The target is a cyclic nucleotide-binding domain-containing protein from Weeksellaceae.

Target sequence: MMSLDKIYERISFGKNVPEFEKKLIAESFTTKKFRKNIIIVNDDEDCDKLFFVVKGIIRIYYFNIFGKEITRTFISENEFCTNLISFSKQDTNNENIQCLEDCLLFYITRENFYKMLEQSHIMTGLYSKVLENFINKNLRHFQFMNTLNERERIEKFFFDFPEINRRVKDKIISTYLGVTPEFFSKIKSEINREKKSAHL

Starting minibinder sequence: DEDDDEASEELREFYRRAHDQLEALLRFVRAAKAFTDSFAYAKAELRAALEEFLALIEDLIRNSTGDPTGRGFRALKDMLEELLRILR

This is the structural model for those sequences.
């Protein structure tokens, strides 16, 4: 039984999860490993799965009307991930979900997700966490793009998301921040020099 | 001037996609009617996140003079208010 405790912890809001609900989660979720760079949901397919990240980093990205790659969301350990538009409509919305590292994921199908929720009202904590995570990820990206200039986006990202910054390629981070890879690299180098001068 | 037109179209697409994300959330909340009564405890966290998003949009509307997507911010605001009304 691998890491289901992390799911229990996320959905309980700090409360104990009863044994019935633990069994229900264990029966409903599937474990799978994915290699780095694999697109686990293509932009032309229905996303009928909700993922939970045990290990690794995932992104959601699309190509805009000019063919430019835009990363909308990063998802890392102990976070839920789905394409909510596709998951809710059983239809496509031209977004890809991609592993940026070798990933260990739990997932549940749409059918089993709703079945699980019908069997236990306590499972509404799972539903709420999925929606809360969705809103917070959208809010964060919206803030970056609408309240910060290019330099500020890079600086804030570097200090707020050091693990993602260390683990994800600059080119991919640049598609999240809406900056060129060259400008991102320049500012990252400046920040690193400043850290060395300050013994960090 | 084509670079300015491209940037404007990209920004409009960004806001259309943001609108579509909130619309999906709205459909998801409405479709989860089996959760309405049992959702009471969990609603507080979701409401708090939506209230934070709404506050940001209201701030952007207030501080925008010549907003290229002025109606876009109001559309997002309207949807966030509807979500909060449903989750009351």
């Amino acid at each position: 039984m691998m890491s289901l405790d992390k799911i229990y912890e996320r959905i309980s809001f700090g409360k104990n999860v009863p044994e019935f609900e633990k069994k229900l989660i264990a029966e409903s979720f599937t474990t799978k490993k994915f290699r780095k760079n694999i697109i686990i949901v293509n932009d032309d397919e229905d996303c009928d799965k909700l993922f939970f990240v045990v290990k690794g980093i995932i992104r959601i990205y699309y190509f805009n009307i000019f063919g430019k790659e835009i990363t909308r969301t990063f998802i890392s350990e102990n976070e839920f991930c789905t394409n909510l538009i596709s998951f809710s409509k059983q239809d496509t919305n031209n977004e890809n979900i991609q592993c940026l590292e070798d990933c260990l994921l739990f997932y549940i199908t749409r059918e089993n997700f709703y079945k699980m929720l019908e069997q236990s009202h306590i499972m509404t904590g799972l539903y709420s966490k999925v929606l809360e995570n969705f809103i917070n990820k959208n809010l964060r990206h919206f803030q970056f793009m609408n309240t910060l200039n290019e330099r500020e986006r890079i600086e804030k990202f570097f200090f707020d998301f050091p693990e993602i910054n260390r683990r994800v390629k600059d080119k991919i981070i640049s598609t999240y921040l809406g900056v060129t890879p060259e400008f991102f690299s320049k500012i990252k180098s400046e920040i690193n020099r400043e850290k060395k001068s300050a013994h960090l | 001037d084509e670079d300015d037109d491209e940037a404007s179209e990209e920004l409009r697409e960004f806001y259309r996609r943001a609108h579509d994300q909130l619309e999906a959330l709205l459909r998801f909340v409405r479709a989860a009617k089996a959760f309405t009564d049992s959702f009471a405890y969990a609603k507080a966290e979701l409401r708090a996140a939506l209230e934070e998003f709404l506050a940001l949009i209201e701030d952007l509307i207030r501080n925008s003079t010549g907003d290229p997507t002025g109606r876009g911010f109001r559309a997002l605001k309207d949807m966030l208010e509807e979500l909060l009304r449903i989750l009351r």

Nothing was tested at the bench: every structure and every effect on binding came from a model's predictions.

## Step 1: Arg17

The substitution p.Arg17Gln was predicted to be strongly unfavorable for binding compared with the starting design, the first template. In binder helix 1, Arg17 had rested against the target's Tyr62. With glutamine, the model could not place the binder reliably. That one contact did not explain so large an effect, and the template was unchanged.

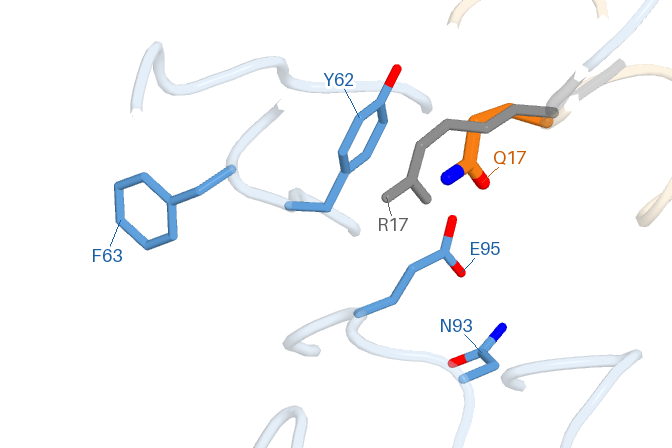
p.Arg17Gln near target Tyr62 and Glu95, with the old side chain gray, the new one orange and target residues blue. In every panel, a dashed line is a polar contact in that particular model; the description keeps to bonds found in a majority of the models.

## Step 2: Phe53 and Leu60

For p.Phe53Met with p.Leu60Gln, the predicted binding outcome against the template was a loss. Both helix 2 residues had touched the target's Phe142. Met53 kept only target Leu139, while Gln60 hydrogen-bonded to the backbone of target Asn146. Binder Ala18 also left Phe142. Thinner hydrophobic cover over that ring probably outweighed the new bond, and the pair was dropped.

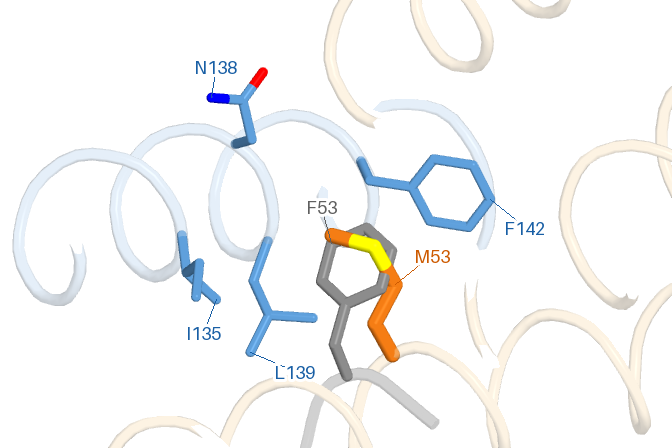
p.Phe53Met beside target Leu139 and Phe142.

## Step 3: Arg17 and Leu46

The variant with p.Arg17Asn and p.Leu46Ile was predicted to bind about as well as the template. Asn17 still met the target's Tyr62, and Ile46, in helix 2, kept target Leu131 and added Ser128. Arginine was thus dispensable in this combination, although the contacts did not show why glutamine had fared so differently. The template stayed.

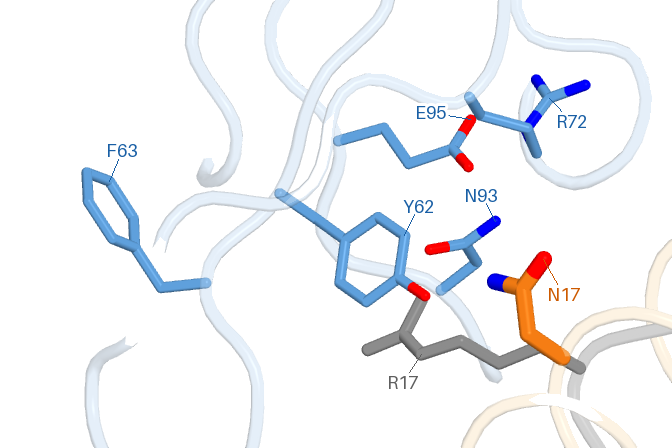
p.Arg17Asn near target Tyr62 and Arg72.

## Step 4: Leu25 and Tyr41

Together, p.Leu25Gln and p.Tyr41Arg were highly unfavorable for predicted binding. Leu25, in helix 1, had nestled among the target's Leu131, Phe134 and Ile135, and Tyr41, in helix 2, against target Phe13. The variant yielded no trustworthy complex and was discarded. Burying an amide among hydrophobic side chains is usually costly, though the arginine may have contributed too.

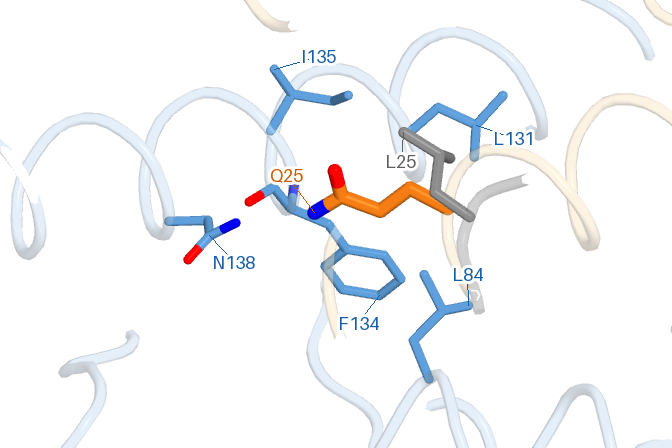
p.Leu25Gln among target Leu131, Phe134 and Ile135.

## Step 5: Glu10 and Glu13

Relative to the template, the computed binding outcome for p.Glu10Ile with p.Glu13Asn was a large loss. These helix 1 glutamates had held the target's Asn64 to Phe66 segment, Glu10 hydrogen-bonding to Asn64 and Glu13 to the Ile65 backbone. Isoleucine's side chain cannot hydrogen-bond and asparagine has less reach, which may be why no dependable binding mode emerged. Neither was kept.

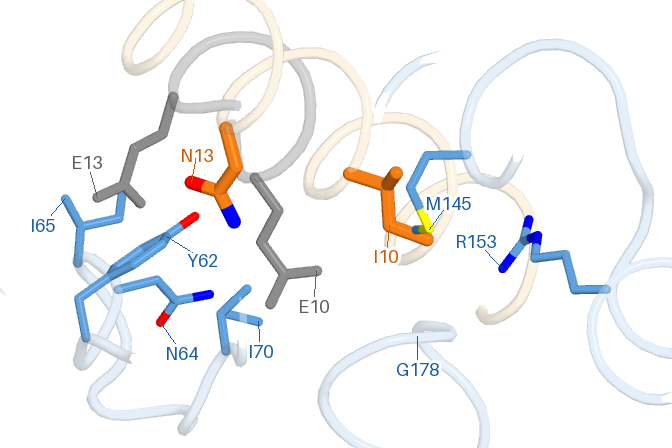
p.Glu10Ile and p.Glu13Asn, laid onto the template's pose, near target Asn64 and Ile65.

## Step 6: Phe14

The p.Phe14Leu variant was expected to bind far more weakly than the template. Phe14, in helix 1, had lain against the target's Phe142 and Met145, and with leucine the binder's position became uncertain. Hydrophobicity alone was apparently insufficient: the site seemed to need the ring's size or flat face. Phe14 stayed.

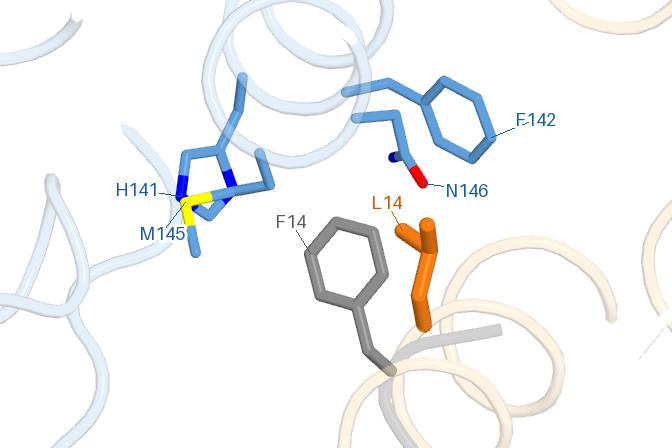
p.Phe14Leu, laid onto the template's pose, beside target Phe142 and Met145.

## Step 7: Ala42 and Ala49

The pair p.Ala42His and p.Ala49Val was predicted to be favorable for binding. In helix 2, Ala42 had offered only a backbone hydrogen bond to the target's Ser128, whereas His42 packed against target Phe13, Thr124, Gly125 and Ser128. Val49 kept alanine's contact with target Ile135 and added Asn136. The larger side chains probably filled spare room, though their shares could not be separated. This variant became the template.

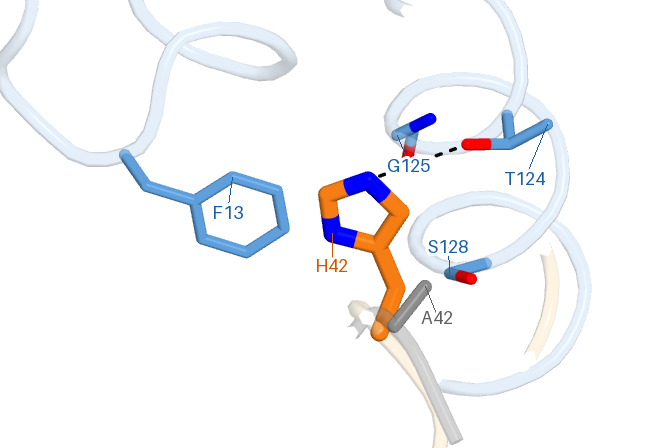
p.Ala42His among target Phe13, Thr124, Gly125 and Ser128.

## Step 8: Tyr15 and His42

Against the new template, p.Tyr15Leu with p.His42Tyr gave a loss in modelled binding. In helix 1, Leu15 retained the target's Phe142 but gave up tyrosine's packing and hydrogen bond with Asn146. Tyr42 kept histidine's target neighbors except Ser128. Each substitution shed a polar partner, so either could have been responsible, and both were set aside.

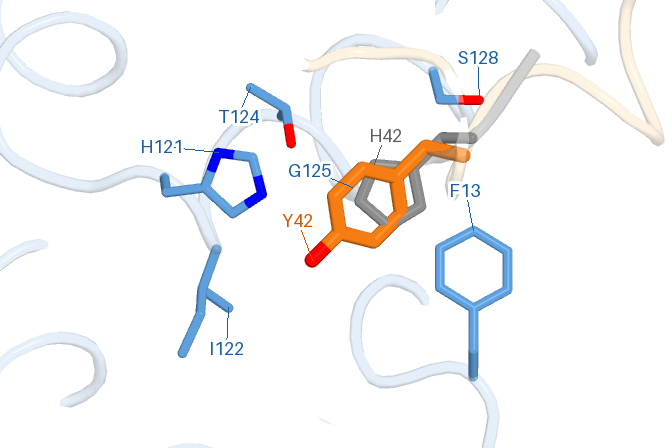
p.His42Tyr near target Phe13, Thr124, Gly125 and Ser128.

## Step 9: Asp20

With p.Asp20Phe, the binder was predicted to hold far more weakly than the template. Asp20 had only grazed the target's Ile85, while phenylalanine packed against Ile85 and Asp91. However, binder Tyr15, Ala18 and Gln21 lost contacts with target Asn146, Phe142 and Asn138, respectively. The ring may have nudged helix 1 out of place, buying local contact at a cost elsewhere. Asp20 was retained.

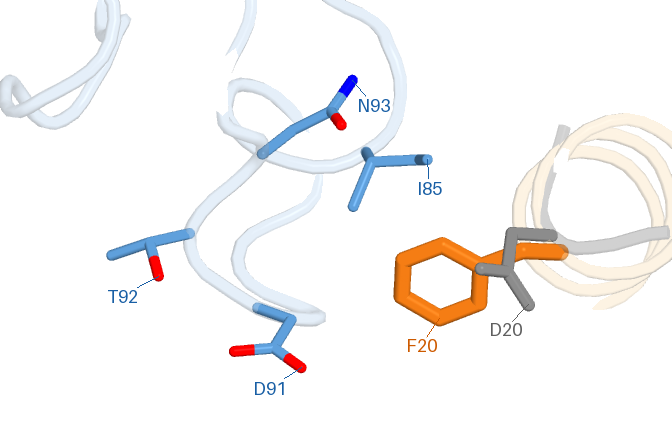
p.Asp20Phe beside target Ile85 and Asp91.

## Step 10: Ser38 and Glu52

Combining p.Ser38Gln and p.Glu52Phe was unfavorable for computed binding. In helix 2, Ser38 had sat against the target's His121, which glutamine merely brushed. Phe52 kept target Leu139 and added Gln143, but forfeited glutamate's salt bridge to Arg140. Losing that charge pair or the close fit of serine could account for the result. The template stood.

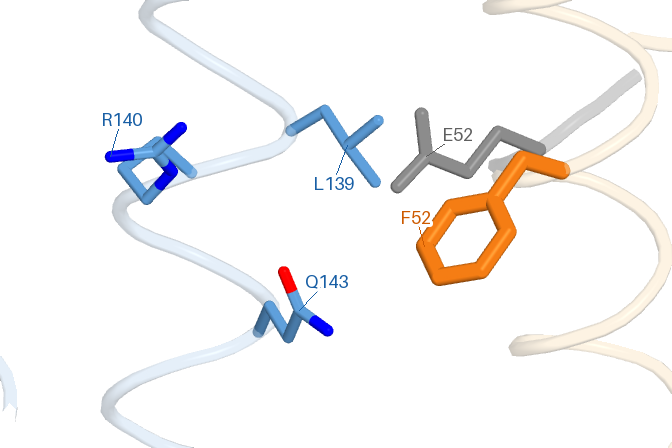
p.Glu52Phe near target Leu139, Arg140 and Gln143.

## Step 11: Ser38 and Phe39

The predicted binding outcome for p.Ser38Asn with p.Phe39Ile, compared with the template, was a loss. Asn38 left the target's His121 and scarcely reached Thr124. Its neighbor Ile39 kept target Tyr127 but exchanged Leu131 for Thr124. Both amides tried at position 38 had come in weaker designs, hinting that a small residue fitted best, but neither was tested alone. The pair was dropped.

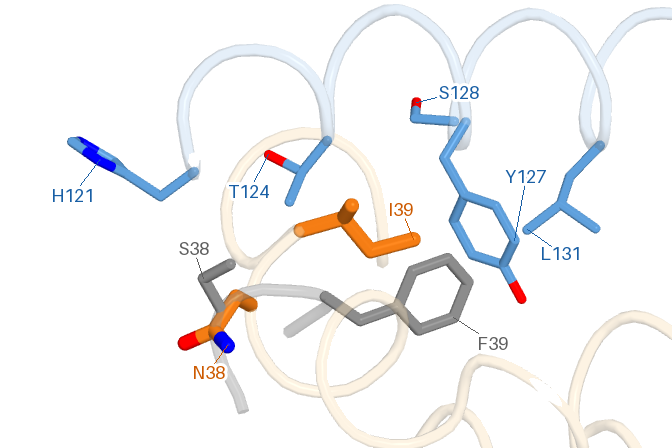
p.Phe39Ile and p.Ser38Asn near target His121, Thr124, Tyr127 and Leu131.

## Step 12: Ala31 and Leu60

The variant carrying p.Ala31Trp and p.Leu60Glu was modelled as binding much more weakly than the template. In helix 1, Ala31 had just skimmed the target's Tyr127, and tryptophan reached Leu117 instead. Glu60 lost leucine's hold on target Phe142 and hardly met Asn146. As in step 2, a polar residue at 60 uncovered part of Phe142, a plausible cost, though tryptophan's bulk may also have mattered. Neither was adopted.

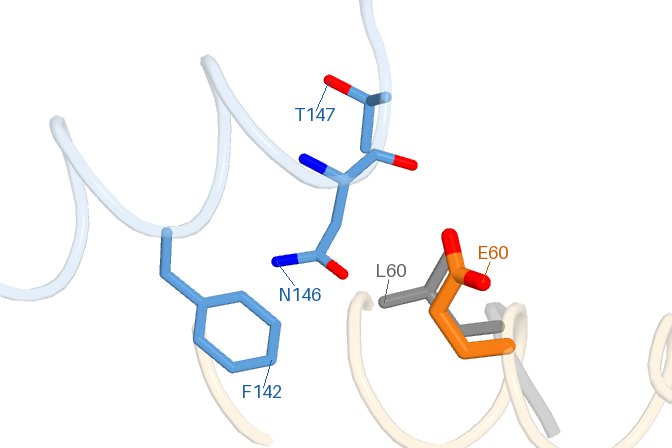
p.Leu60Glu near target Phe142 and Asn146.

## Step 13: Phe28

The substitution p.Phe28Ala was predicted to favor binding. Phe28, in helix 1, had touched the target's Leu84, Phe87, Ser88, Tyr127 and Leu131, of which alanine kept Leu84 and Leu131. Meanwhile binder Thr36 reached target His121, Phe39 reached target Ser128, and His42 gained a backbone hydrogen bond to that serine. Removing the ring may have let this end of the binder settle closer, so a residue rich in contacts was not necessarily a good fit. The variant became the template.

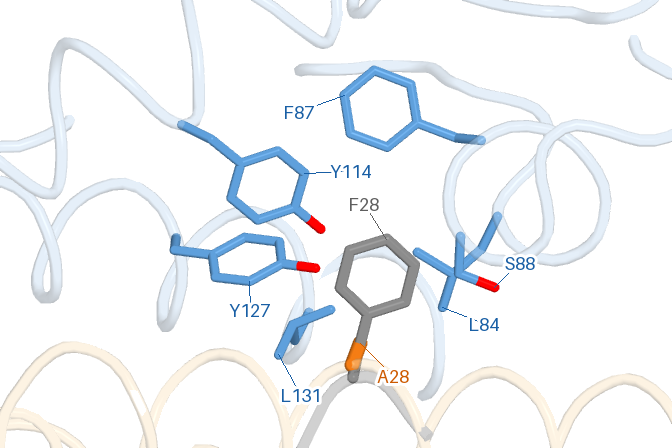
p.Phe28Ala among target Leu84, Phe87, Tyr127 and Leu131.

## Step 14: Glu45

For p.Glu45Tyr, the expected binding outcome against this template was a loss. Glu45, in helix 2, had formed a salt bridge with the target's Lys129 while lying close to the like-charged Glu132. Tyrosine removed both the attraction and the repulsion, and packed against target Phe13 and Glu132. Its bulk may have suited this charged spot poorly, and it was not kept.

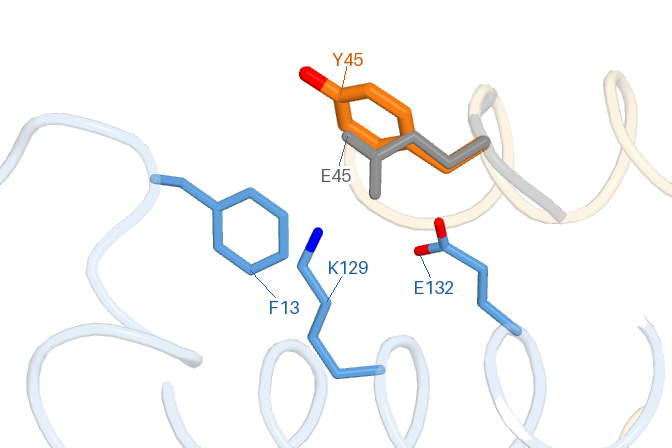
p.Glu45Tyr near target Phe13, Lys129 and Glu132.

## Step 15: Glu13 and Leu25

With p.Glu13Asp and p.Leu25Ala, predicted binding was far weaker than the template's. The shorter Asp13 still touched the target's Ile65 but lost both the hydrogen bond to its backbone and the contact with Asn64. Ala25 kept target Ile135 but no longer reached Leu131. Side-chain length probably mattered at one or both sites, consistent with steps 4 and 5. The template remained.

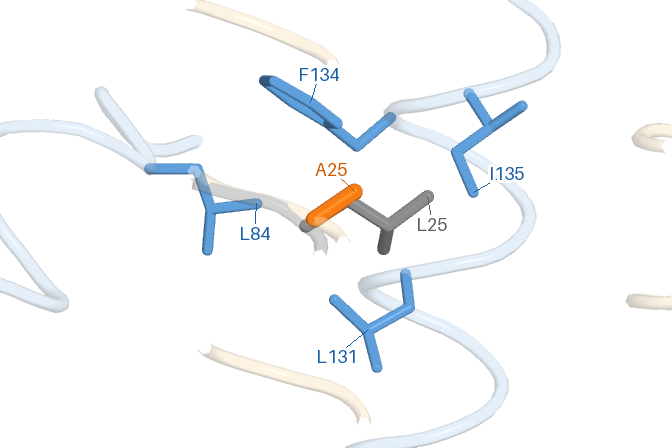
p.Leu25Ala near target Leu131, Phe134 and Ile135.

## Step 16: Glu45

The substitution p.Glu45Ser was roughly neutral for predicted binding. Serine gave up the salt bridge to the target's Lys129 and only grazed Glu132. Glutamate's attraction and repulsion may have nearly cancelled, which would make tyrosine's size, rather than the lost charge, the likelier problem in step 14. The template kept Glu45.

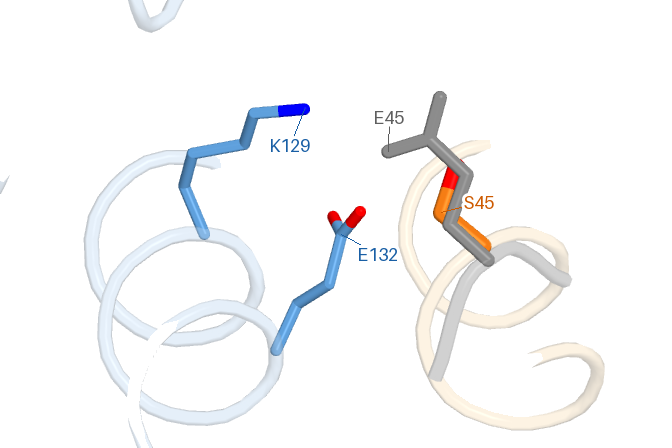
p.Glu45Ser near target Lys129 and Glu132.

## Step 17: Gln21

Compared with the template, the modelled binding outcome for p.Gln21Leu was a large loss. Gln21, in helix 1, had contacted the target's Ile85, Phe134 and Asn138. Leucine kept the two hydrophobic partners but traded Asn138 for Arg72. This partly polar site probably preferred an amide tip to a purely hydrocarbon side chain, and Gln21 stayed.

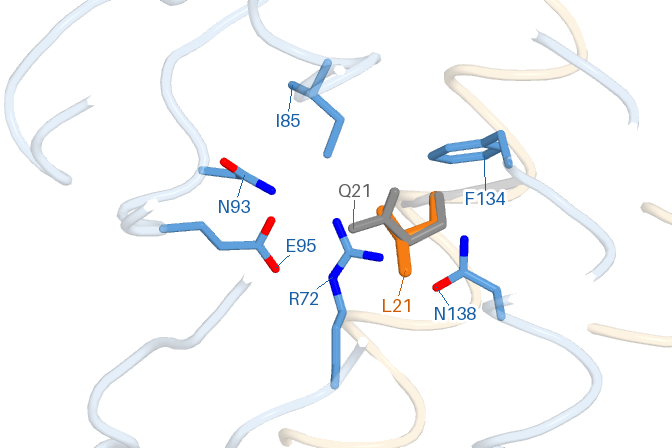
p.Gln21Leu among target Arg72, Ile85, Phe134 and Asn138.

## Step 18: Asp20 and Gln21

The variant with p.Asp20Arg and p.Gln21Asn was predicted to bind far more weakly than the template, and no credible arrangement with the target was found. Asparagine kept the amide but may have been too short to span the target's Ile85, Phe134 and Asn138. Arginine added bulk and reversed the charge where Asp20 had lightly touched Ile85. Either could have been the cause, and neither was carried forward.

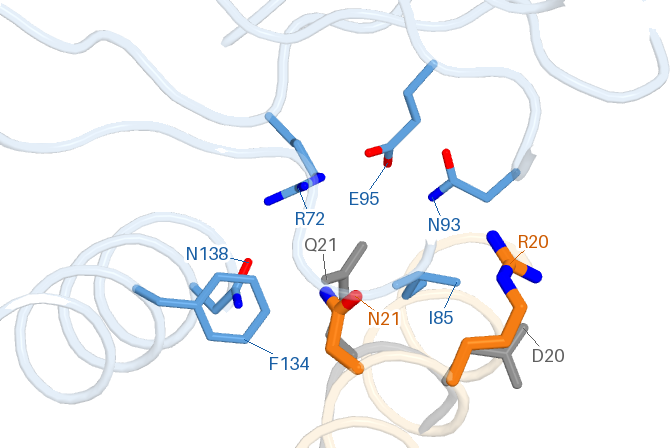
p.Gln21Asn and p.Asp20Arg, laid onto the template's pose, near target Ile85, Phe134 and Asn138.

## The final design

The best design overall was the template from step 13, carrying p.Phe28Ala, p.Ala42His and p.Ala49Val. It was predicted to bind far better than the starting design, with a confidently modelled interface.

Final sequence: DEDDDEASEELREFYRRAHDQLEALLRAVRAAKAFTDSFAYHKAELRAVLEEFLALIEDLIRNSTGDPTGRGFRALKDMLEELLRILR

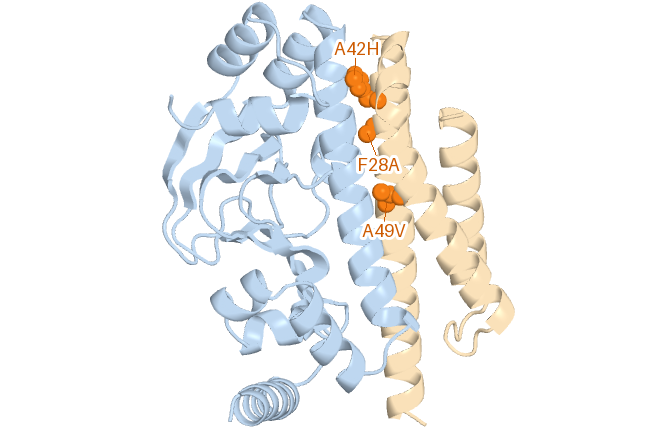
The final complex, with the target pale blue, the binder pale orange and the side chains that differ from the start as orange spheres.

## What the target wants

The predictions favored hydrophobic cover around the target's Phe142, supplied by binder Phe14, Tyr15, Ala18, Phe53, Leu56, Ile57, Leu60, Phe73 and Leu76. The aromatic ring at 14 had the clearest support. They also favored Leu25 against target Leu131 and Ile135, and polar residues with enough reach: Glu10 and Glu13 at target Asn64 and Ile65, Gln21 beside Asn138, and Glu52 opposite Arg140. Apart from Phe14 and Gln21, the residues tested among these were changed only in pairs, so their individual roles remained less certain.

Size preferences were local. The model preferred alanine to phenylalanine at binder position 28, but histidine and valine together over the alanines at 42 and 49, and it seemed to favor a small residue at 38. Position 45 accepted glutamate or serine. The predictions argued against bulky residues at 20 and 45, glutamine at 17, leucine at 14 or 21, and, more tentatively, polar residues at 25 or 60.